Antibody Fv design against a lipoate--protein ligase from Thermoprotei

The target is lipoate--protein ligase from Thermoprotei, possibly a single domain of it: MNNSIKKSITHRVPGGKTLKIDAEFKDDVIVDIVISGDFFAYPEEGIEMLENDLKGKTINEAIRIIDDYRDKIELLGISLDNIKNLLIEIFRGES

The starting Fv, numbered sequentially along each chain (H: heavy, L: light; target residues take no prefix), is: VH: EVQLQQSGAELVRPGASVKLSCTASGFSITDRAIHWVKQRPEQGLEWIGRILASLGVARYAPKFQDKATITADTSSNTAYLQLSSLTSEDTAVYYCTRPLRVLSTGFDYWGQGTTLTVSS VL: DIQMTQTTSSLSASLGDRVTISCRASQDLYDMLNWYQQKPDGTVKLLIYYADDLQSGVPSRFSGSGSGTDYSLTISNLEQEDIATYFCQQSFQEVRTFGGGTKVEIK

Modelled complex:
Amino acid sequence: MNNSIKKSITHRVPGGKTLKIDAEFKDDVIVDIVISGDFFAYPEEGIEMLENDLKGKTINEAIRIIDDYRDKIELLGISLDNIKNLLIEIFRGES
Amino acid sequence: EVQLQQSGAELVRPGASVKLSCTASGFSITDRAIHWVKQRPEQGLEWIGRILASLGVARYAPKFQDKATITADTSSNTAYLQLSSLTSEDTAVYYCTRPLRVLSTGFDYWGQGTTLTVSS
Amino acid sequence: DIQMTQTTSSLSASLGDRVTISCRASQDLYDMLNWYQQKPDGTVKLLIYYADDLQSGVPSRFSGSGSGTDYSLTISNLEQEDIATYFCQQSFQEVRTFGGGTKVEIK
């Protein structure tokens, strides 16, 4: 029996920017994740790189990886803290 | 050996601007962010912001958004902190620092600090 | 902002003592907590990162512990050179915040 759980959360930042996270979990491990919205990233591939790095990681490992991206990418309209907080919220099921 | 060498002490009048420098050796500022921290005896240490020199992009703590401008010159391997509209509240020691490469969490090297005195 | 509290601003200890400095956060830091030493001349060094990882070149008498909102720095055998002010700092949020510091003095 495969006990993976798919969850989704959408957050609208005041001023109109939207951040959506779609994630599949097996226990505390991220099996798959999509981070999307109407924000902008520098470099353009930055969010895809982050998504790939998060796959196969526990929630605690994911938190550390997101922090490492503070020196790798820049986001306009949202922050890496927004992504981190929503990922924690979606994992806990507190949406 | 990694070093962050900061410019010398400054004595300035209220209302002026000042530009402090931080020159890195032993690493390129395009490989690590440069962060700035303010220290006052009664208010402790405050994070001002940082620059990603490779992208030319800075971020600031909200209370410094209208006070500080952080820039970099990659050809001289130097980051700068400019402070505008100086008041006595800007009298402090200012440090530049860099984060750990792998974890990006702790600040592993600090400059010697630059003392700014704003005479009011 | 995440508030960082070091309730002890100053403590006195004898050489050879075990010294423990406490730090409390206003929310869970997920171990994103660092410790710094500031010597009287203003020199700042990283001691501990990620709550309990010892920075290269730091003596093993320094150790970090804690999780969640409560963290500690321990000096197992106080030496003269350890007379300094110690700061905790959270890096869970991009806007870093520091504790108010704990000054360690000779009794």

Every structure here, and every gain or loss in binding, is a computational estimate rather than a measurement.

Round 1 makes the replacements H:S28→T and L:S91→D, and the complex is predicted to be tighter than the starting one. L:D91, in CDR-L3, keeps the serine's backbone hydrogen bond to R70 and adds a salt bridge to that helical arginine. Position H:28 makes no steady contact either way, so the charge pairing is the likelier cause. Both replacements enter the incumbent, the best design so far.

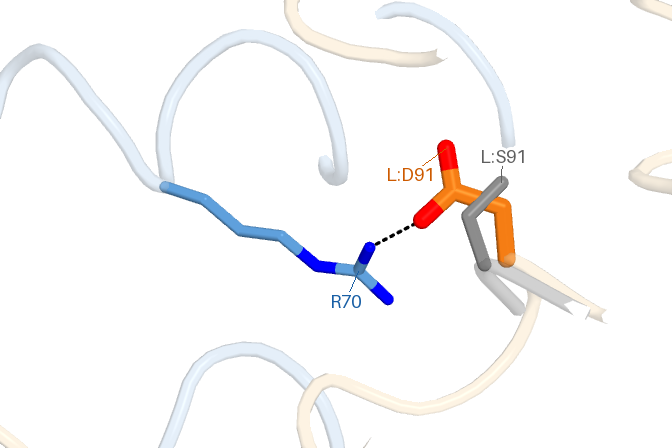
L:S91→D beside target R70, with the old side chain gray, the new one orange and the target blue. Dashes in these pictures mark polar contacts in a single prediction; the discussion ignores those that don't recur across predictions.

Round 2 tries L:Y30→E and L:F92→N, and the modelled interaction is greatly weakened. In the incumbent, L:Y30 of CDR-L1 rests on I63 and I88 and hydrogen-bonds to R92. L:F92 lies against K84 and I88 while its backbone bonds to R70 and K84. The variant cannot be placed reliably, plausibly because neither polar side chain can cover the isoleucines as the rings do.

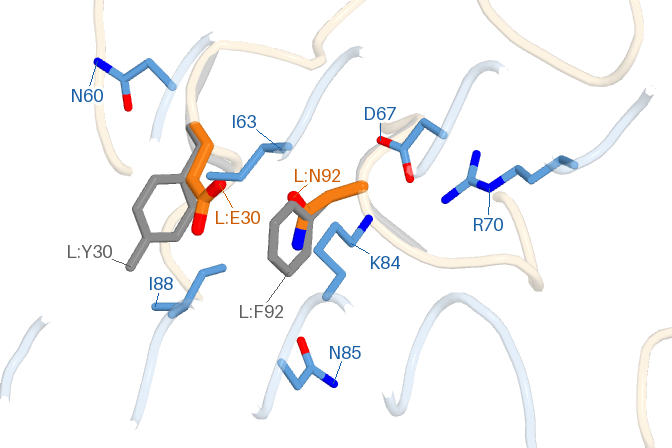
L:Y30→E and L:F92→N, overlaid on the incumbent's pose, with target I63, R70, K84 and I88.

With H:V57→L and L:F92→E in round 3, predicted affinity falls sharply. H:V57, in CDR-H2, sits against E74 on a target strand, but no trustworthy pose shows where leucine would go. Glutamate at L:92 might complement K84, yet it would also put a charge beside nonpolar I88.

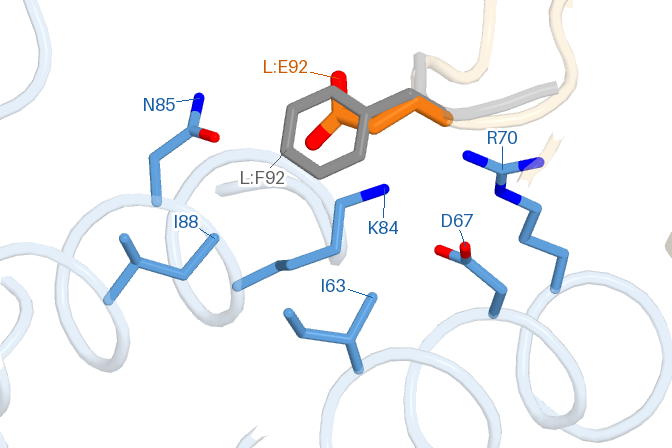
L:F92→E, overlaid on the incumbent's pose, near target R70, K84 and I88.

If the binder takes L:F92→W and L:Q93→P, as in round 4, the complex is expected to be much less stable. Both original residues hydrogen-bond to R70 through their backbones, and the variant has no dependable placement. Tryptophan may be too bulky, or proline may distort this stretch of CDR-L3.

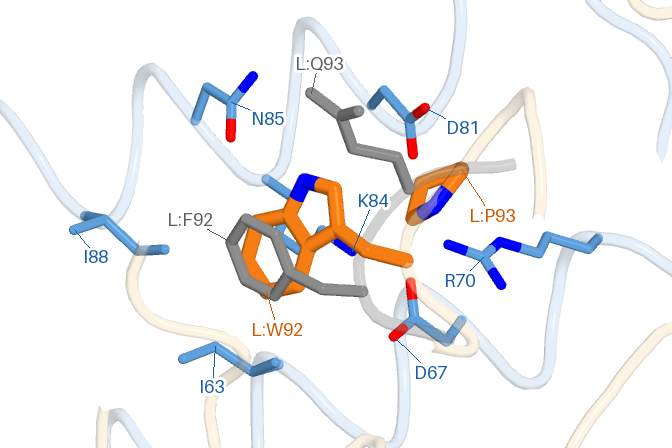
L:F92→W and L:Q93→P, overlaid on the incumbent's pose, with target R70, D81, K84 and I88.

Round 5 pairs H:P99→D with L:D91→G, and the predicted complex is far looser. Glycine gives up the salt bridge to R70, while aspartate brings negative charge to a CDR-H3 position that grazes D71. Repulsion there is a reasonable suspect, although the pose is too uncertain to confirm it.

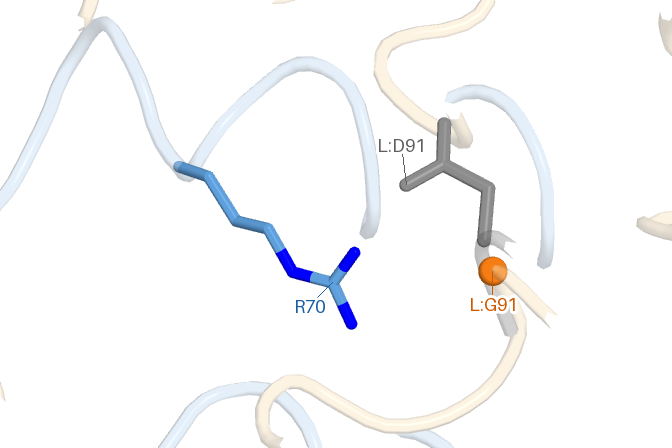
L:D91→G and target R70.

In round 6, L:F92→Y and L:R96→K greatly weaken the computed interaction. Both look conservative: tyrosine adds only a hydroxyl to the ring, and lysine keeps the positive charge that L:R96 holds close to R70. Even so, no convincing pose emerges, and the contacts do not explain why.

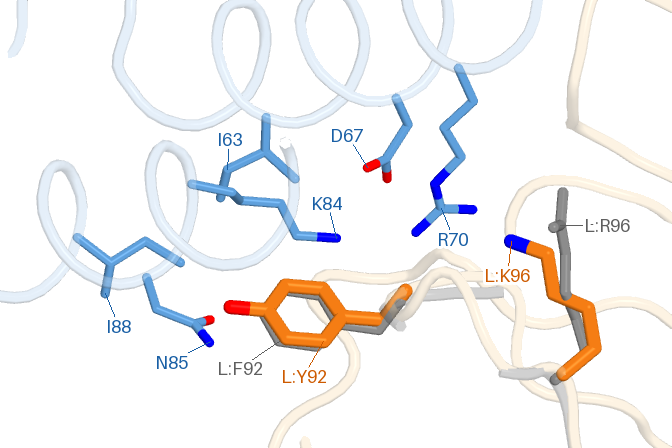
L:F92→Y and L:R96→K, overlaid on the incumbent's pose, with target D67, R70, K84 and I88.

Round 7 introduces H:R50→N and H:L52→R, and predicted affinity decreases. These CDR-H2 residues supply a salt bridge to E74 and packing against D71, respectively. The variant's placement is unresolved, but an arginine two positions along apparently cannot make up for losing both.

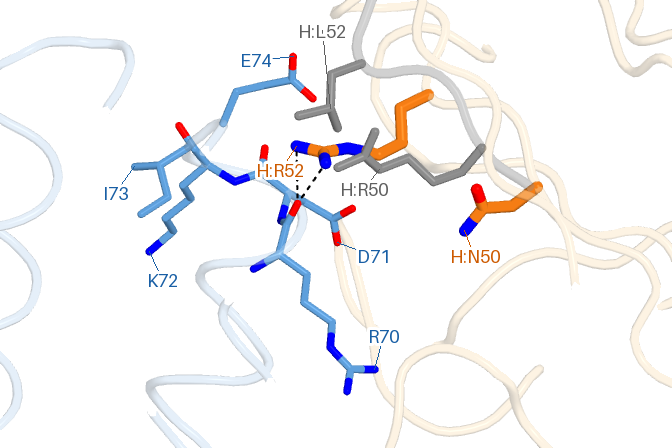
H:R50→N and H:L52→R near target R70, D71 and E74.

Given H:P99→K and L:D91→S in round 8, the complex is expected to be much more stable. Where proline only brushed D71, lysine forms salt bridges with D67 and D71 and hydrogen-bonds to the D67 backbone. The two aspartates lie one helical turn apart, so a single amine can reach both.

L:91 returns to its original serine and now only skims D67 and R70, so the round 1 salt bridge is dispensable in this setting. H:S104 also loses its contacts with D68, while L:M32 regains packing on I63. The lysine probably drives the gain, though it is not tested alone. This variant becomes the incumbent.

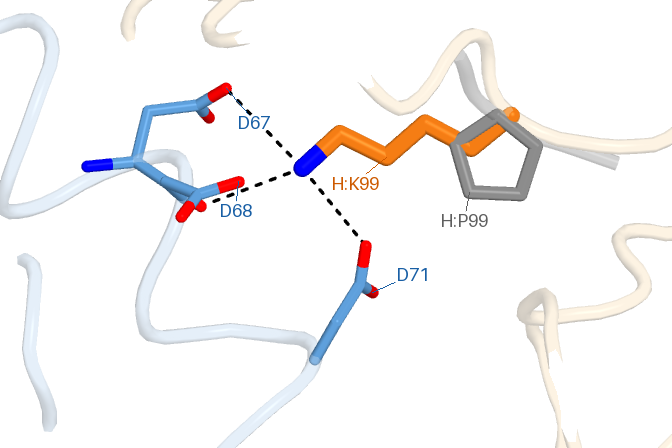
H:P99→K with target D67, D68 and D71.

Round 9 adds H:D108→A and L:Q93→E, and the modelled complex is tighter. Position H:108 has no lasting target contact, and L:93 only grazes R70, D81 and K84 before and after. Elsewhere, H:A33 settles against D71 and H:R59 recovers a hydrogen bond to the L75 backbone. The replaced residues' own contacts do not explain the gain, which may be indirect. Both are carried forward.

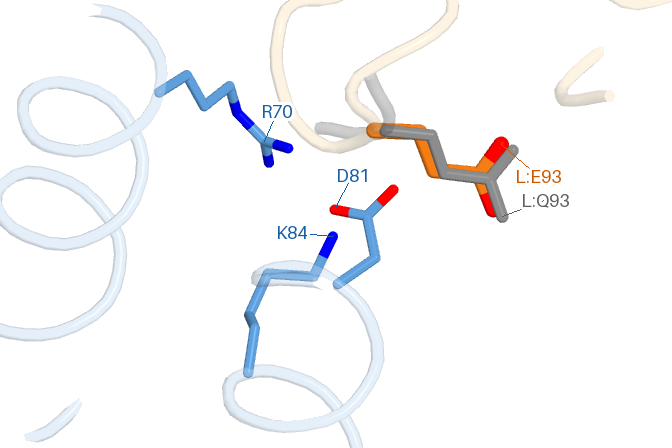
L:Q93→E near target R70, D81 and K84.

With H:K99→L and L:F92→L in round 10, the predicted interaction is severely weakened. Leucine cannot pair with D67 and D71, and at L:92 it offers less surface than the ring that now spans I63, K84 and I88. Either loss could account for the lack of a credible pose.

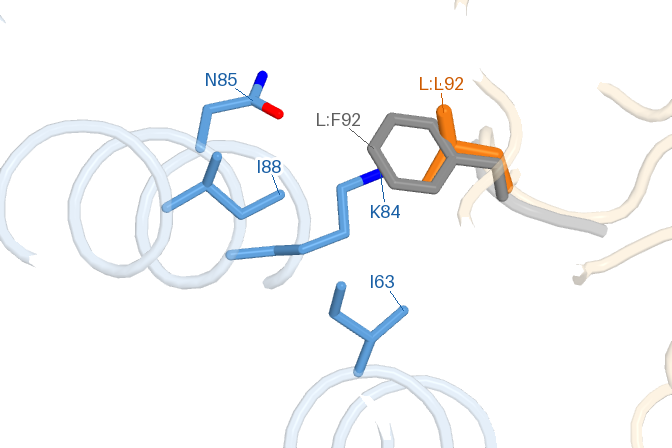
L:F92→L, overlaid on the incumbent's pose, with target I63, K84, N85 and I88.

Round 11 tests H:H35→Y and H:R59→K, and computed affinity drops steeply. The binder shifts, and position H:35, formerly at the edge of D71, now brushes D27. H:K59 keeps neither the arginine's salt bridge to E74 nor its bond to the L75 backbone, and H:R50 and H:L55 lose their contacts with R70 and Y42. Lysine may lack the necessary hydrogen-bonding geometry, or the larger tyrosine may force the move.

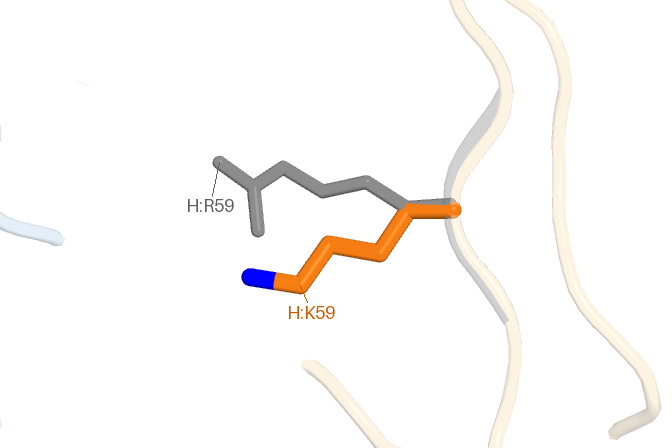
H:R59→K, with the old binder overlaid on the new pose and no target residue near enough to draw.

If the binder takes L:S91→Q and L:R96→S, in round 12, the complex is predicted to be far less stable. Although close to R70, L:R96 forms a salt bridge with D67 in this incumbent, which serine cannot do. Glutamine may also crowd the space beside D67 and R70. No reliable pose is available to separate these ideas.

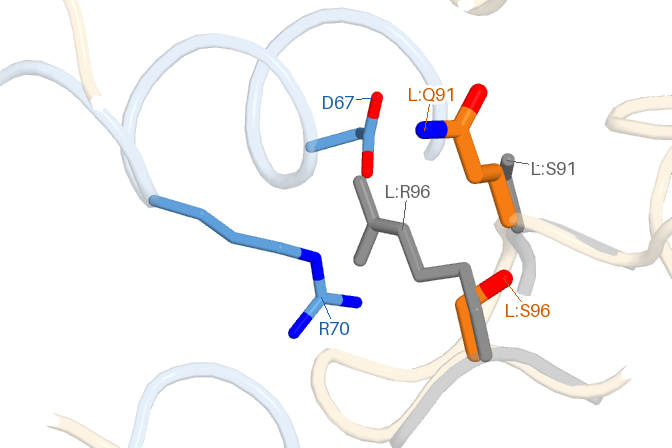
L:S91→Q and L:R96→S, overlaid on the incumbent's pose, with target D67 and R70.

Round 13 combines H:R50→H and H:R59→Y, and the complex is expected to be much looser. Both salt bridges to E74 disappear, along with the hydrogen bonds to the R70 and L75 backbones. The histidine just reaches R70, and the tyrosine holds no steady contact. Largely neutral rings seem poor substitutes for long cations around this glutamate.

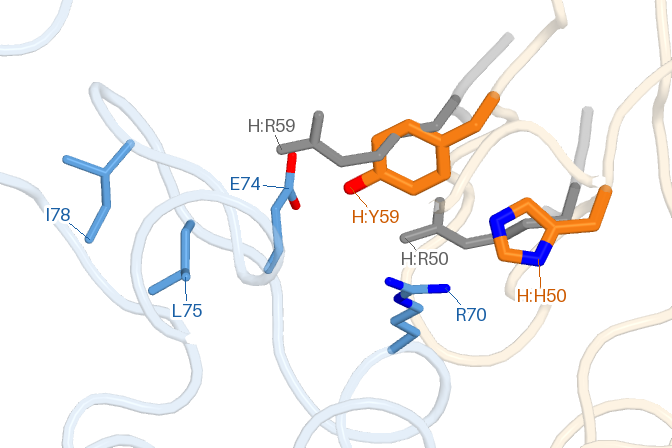
H:R50→H and H:R59→Y with target R70, E74, L75 and I78.

In round 14, H:L52→G and H:K99→N greatly weaken the modelled interaction. The binder adopts a different pose, with the new residues only skimming D27 and D28. Both original side chains engage D71, so removing the packing and the charge together probably releases that anchor.

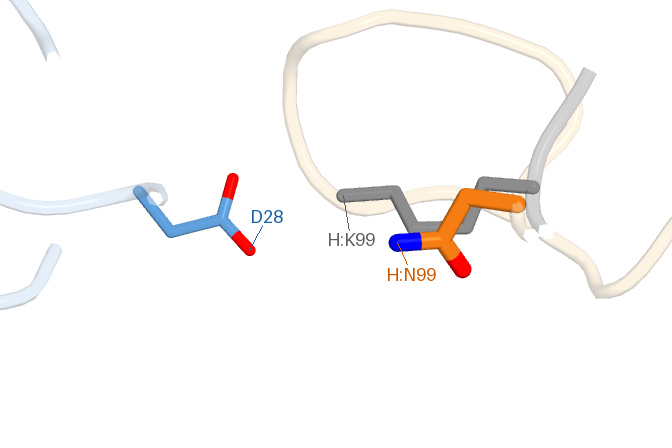
H:K99→N near target D28, with the old binder overlaid on the new pose.

Round 15 brings L:M32→H and L:F92→D, and predicted affinity decreases sharply. L:M32 of CDR-L1 lies along I63, R64 and D67, sharing I63 with L:F92. The variant has no well-defined pose, which fits the loss of two nonpolar side chains from the same patch.

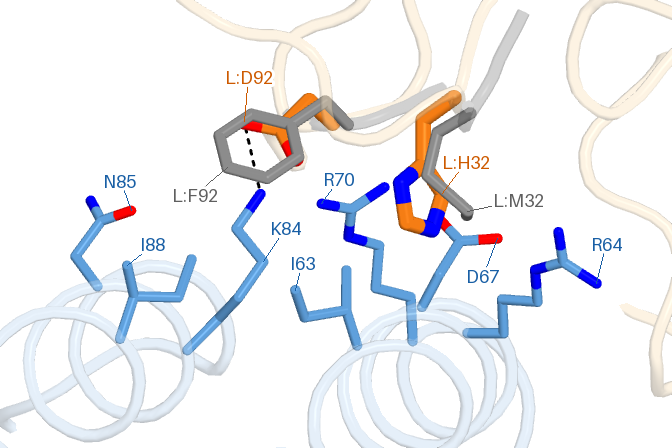
L:M32→H and L:F92→D with target I63, R64, D67, K84 and I88.

Given H:L52→W and H:V57→K in round 16, the complex is expected to be much less stable. Tryptophan still lies against D71 and reaches K72 as well, but lysine hardly meets E74, where valine packed. The H:A33 contact with D71 and the H:R59 bond to L75 are lost. The larger side chains may disturb the fit of CDR-H2, and the extra positive charge yields no salt bridge.

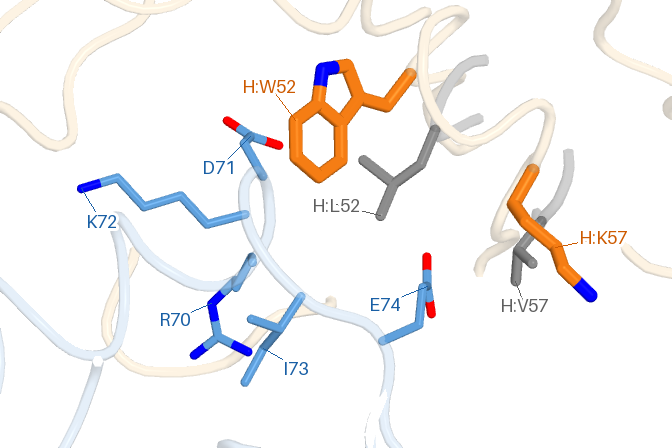
H:L52→W and H:V57→K near target D71, K72 and E74.

The best design overall is the round 9 variant, which differs from the start by H:S28→T, H:P99→K, H:D108→A and L:Q93→E. It is predicted to bind far better than the starting Fv, with a confidently modelled interface. Its sequence is: VH: EVQLQQSGAELVRPGASVKLSCTASGFTITDRAIHWVKQRPEQGLEWIGRILASLGVARYAPKFQDKATITADTSSNTAYLQLSSLTSEDTAVYYCTRKLRVLSTGFAYWGQGTTLTVSS VL: DIQMTQTTSSLSASLGDRVTISCRASQDLYDMLNWYQQKPDGTVKLLIYYADDLQSGVPSRFSGSGSGTDYSLTISNLEQEDIATYFCQQSFEEVRTFGGGTKVEIK

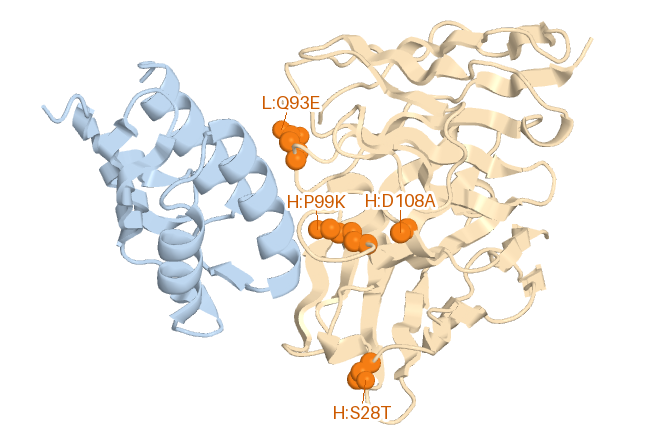
The whole final complex, with the target pale blue, the binder pale orange and side chains that differ from the start as orange spheres.

The predictions favor a binder that meets this target's acidic residues with well-placed positive charges. Lysine at H:99 bridges D67 and D71, L:R96 also pairs with D67, and H:R50 and H:R59 hold E74 while bonding to the target's backbone. Compact nonpolar side chains pack around them: H:A33 and H:L52 on D71, H:V57 on E74 and H:L55 on Y42. H:L103 and H:T105 add contacts along the helix from R64 to D68.

Over I63, K84 and I88, the predictions favor aromatic and hydrophobic cover from L:Y30, L:M32 and especially L:F92, backed by CDR-L3 backbone hydrogen bonds to R70, D81 and K84. Serine or aspartate is workable at L:91. They argue against acidic or neutral residues in place of H:K99, lysine as a stand-in for the interface arginines, extra bulk at H:52 and H:57, and replacing L:F92, where even tyrosine, tryptophan and leucine appear only in much weaker variants. Because every round changes two residues, these preferences are inferences, firmest where several different pairings agree.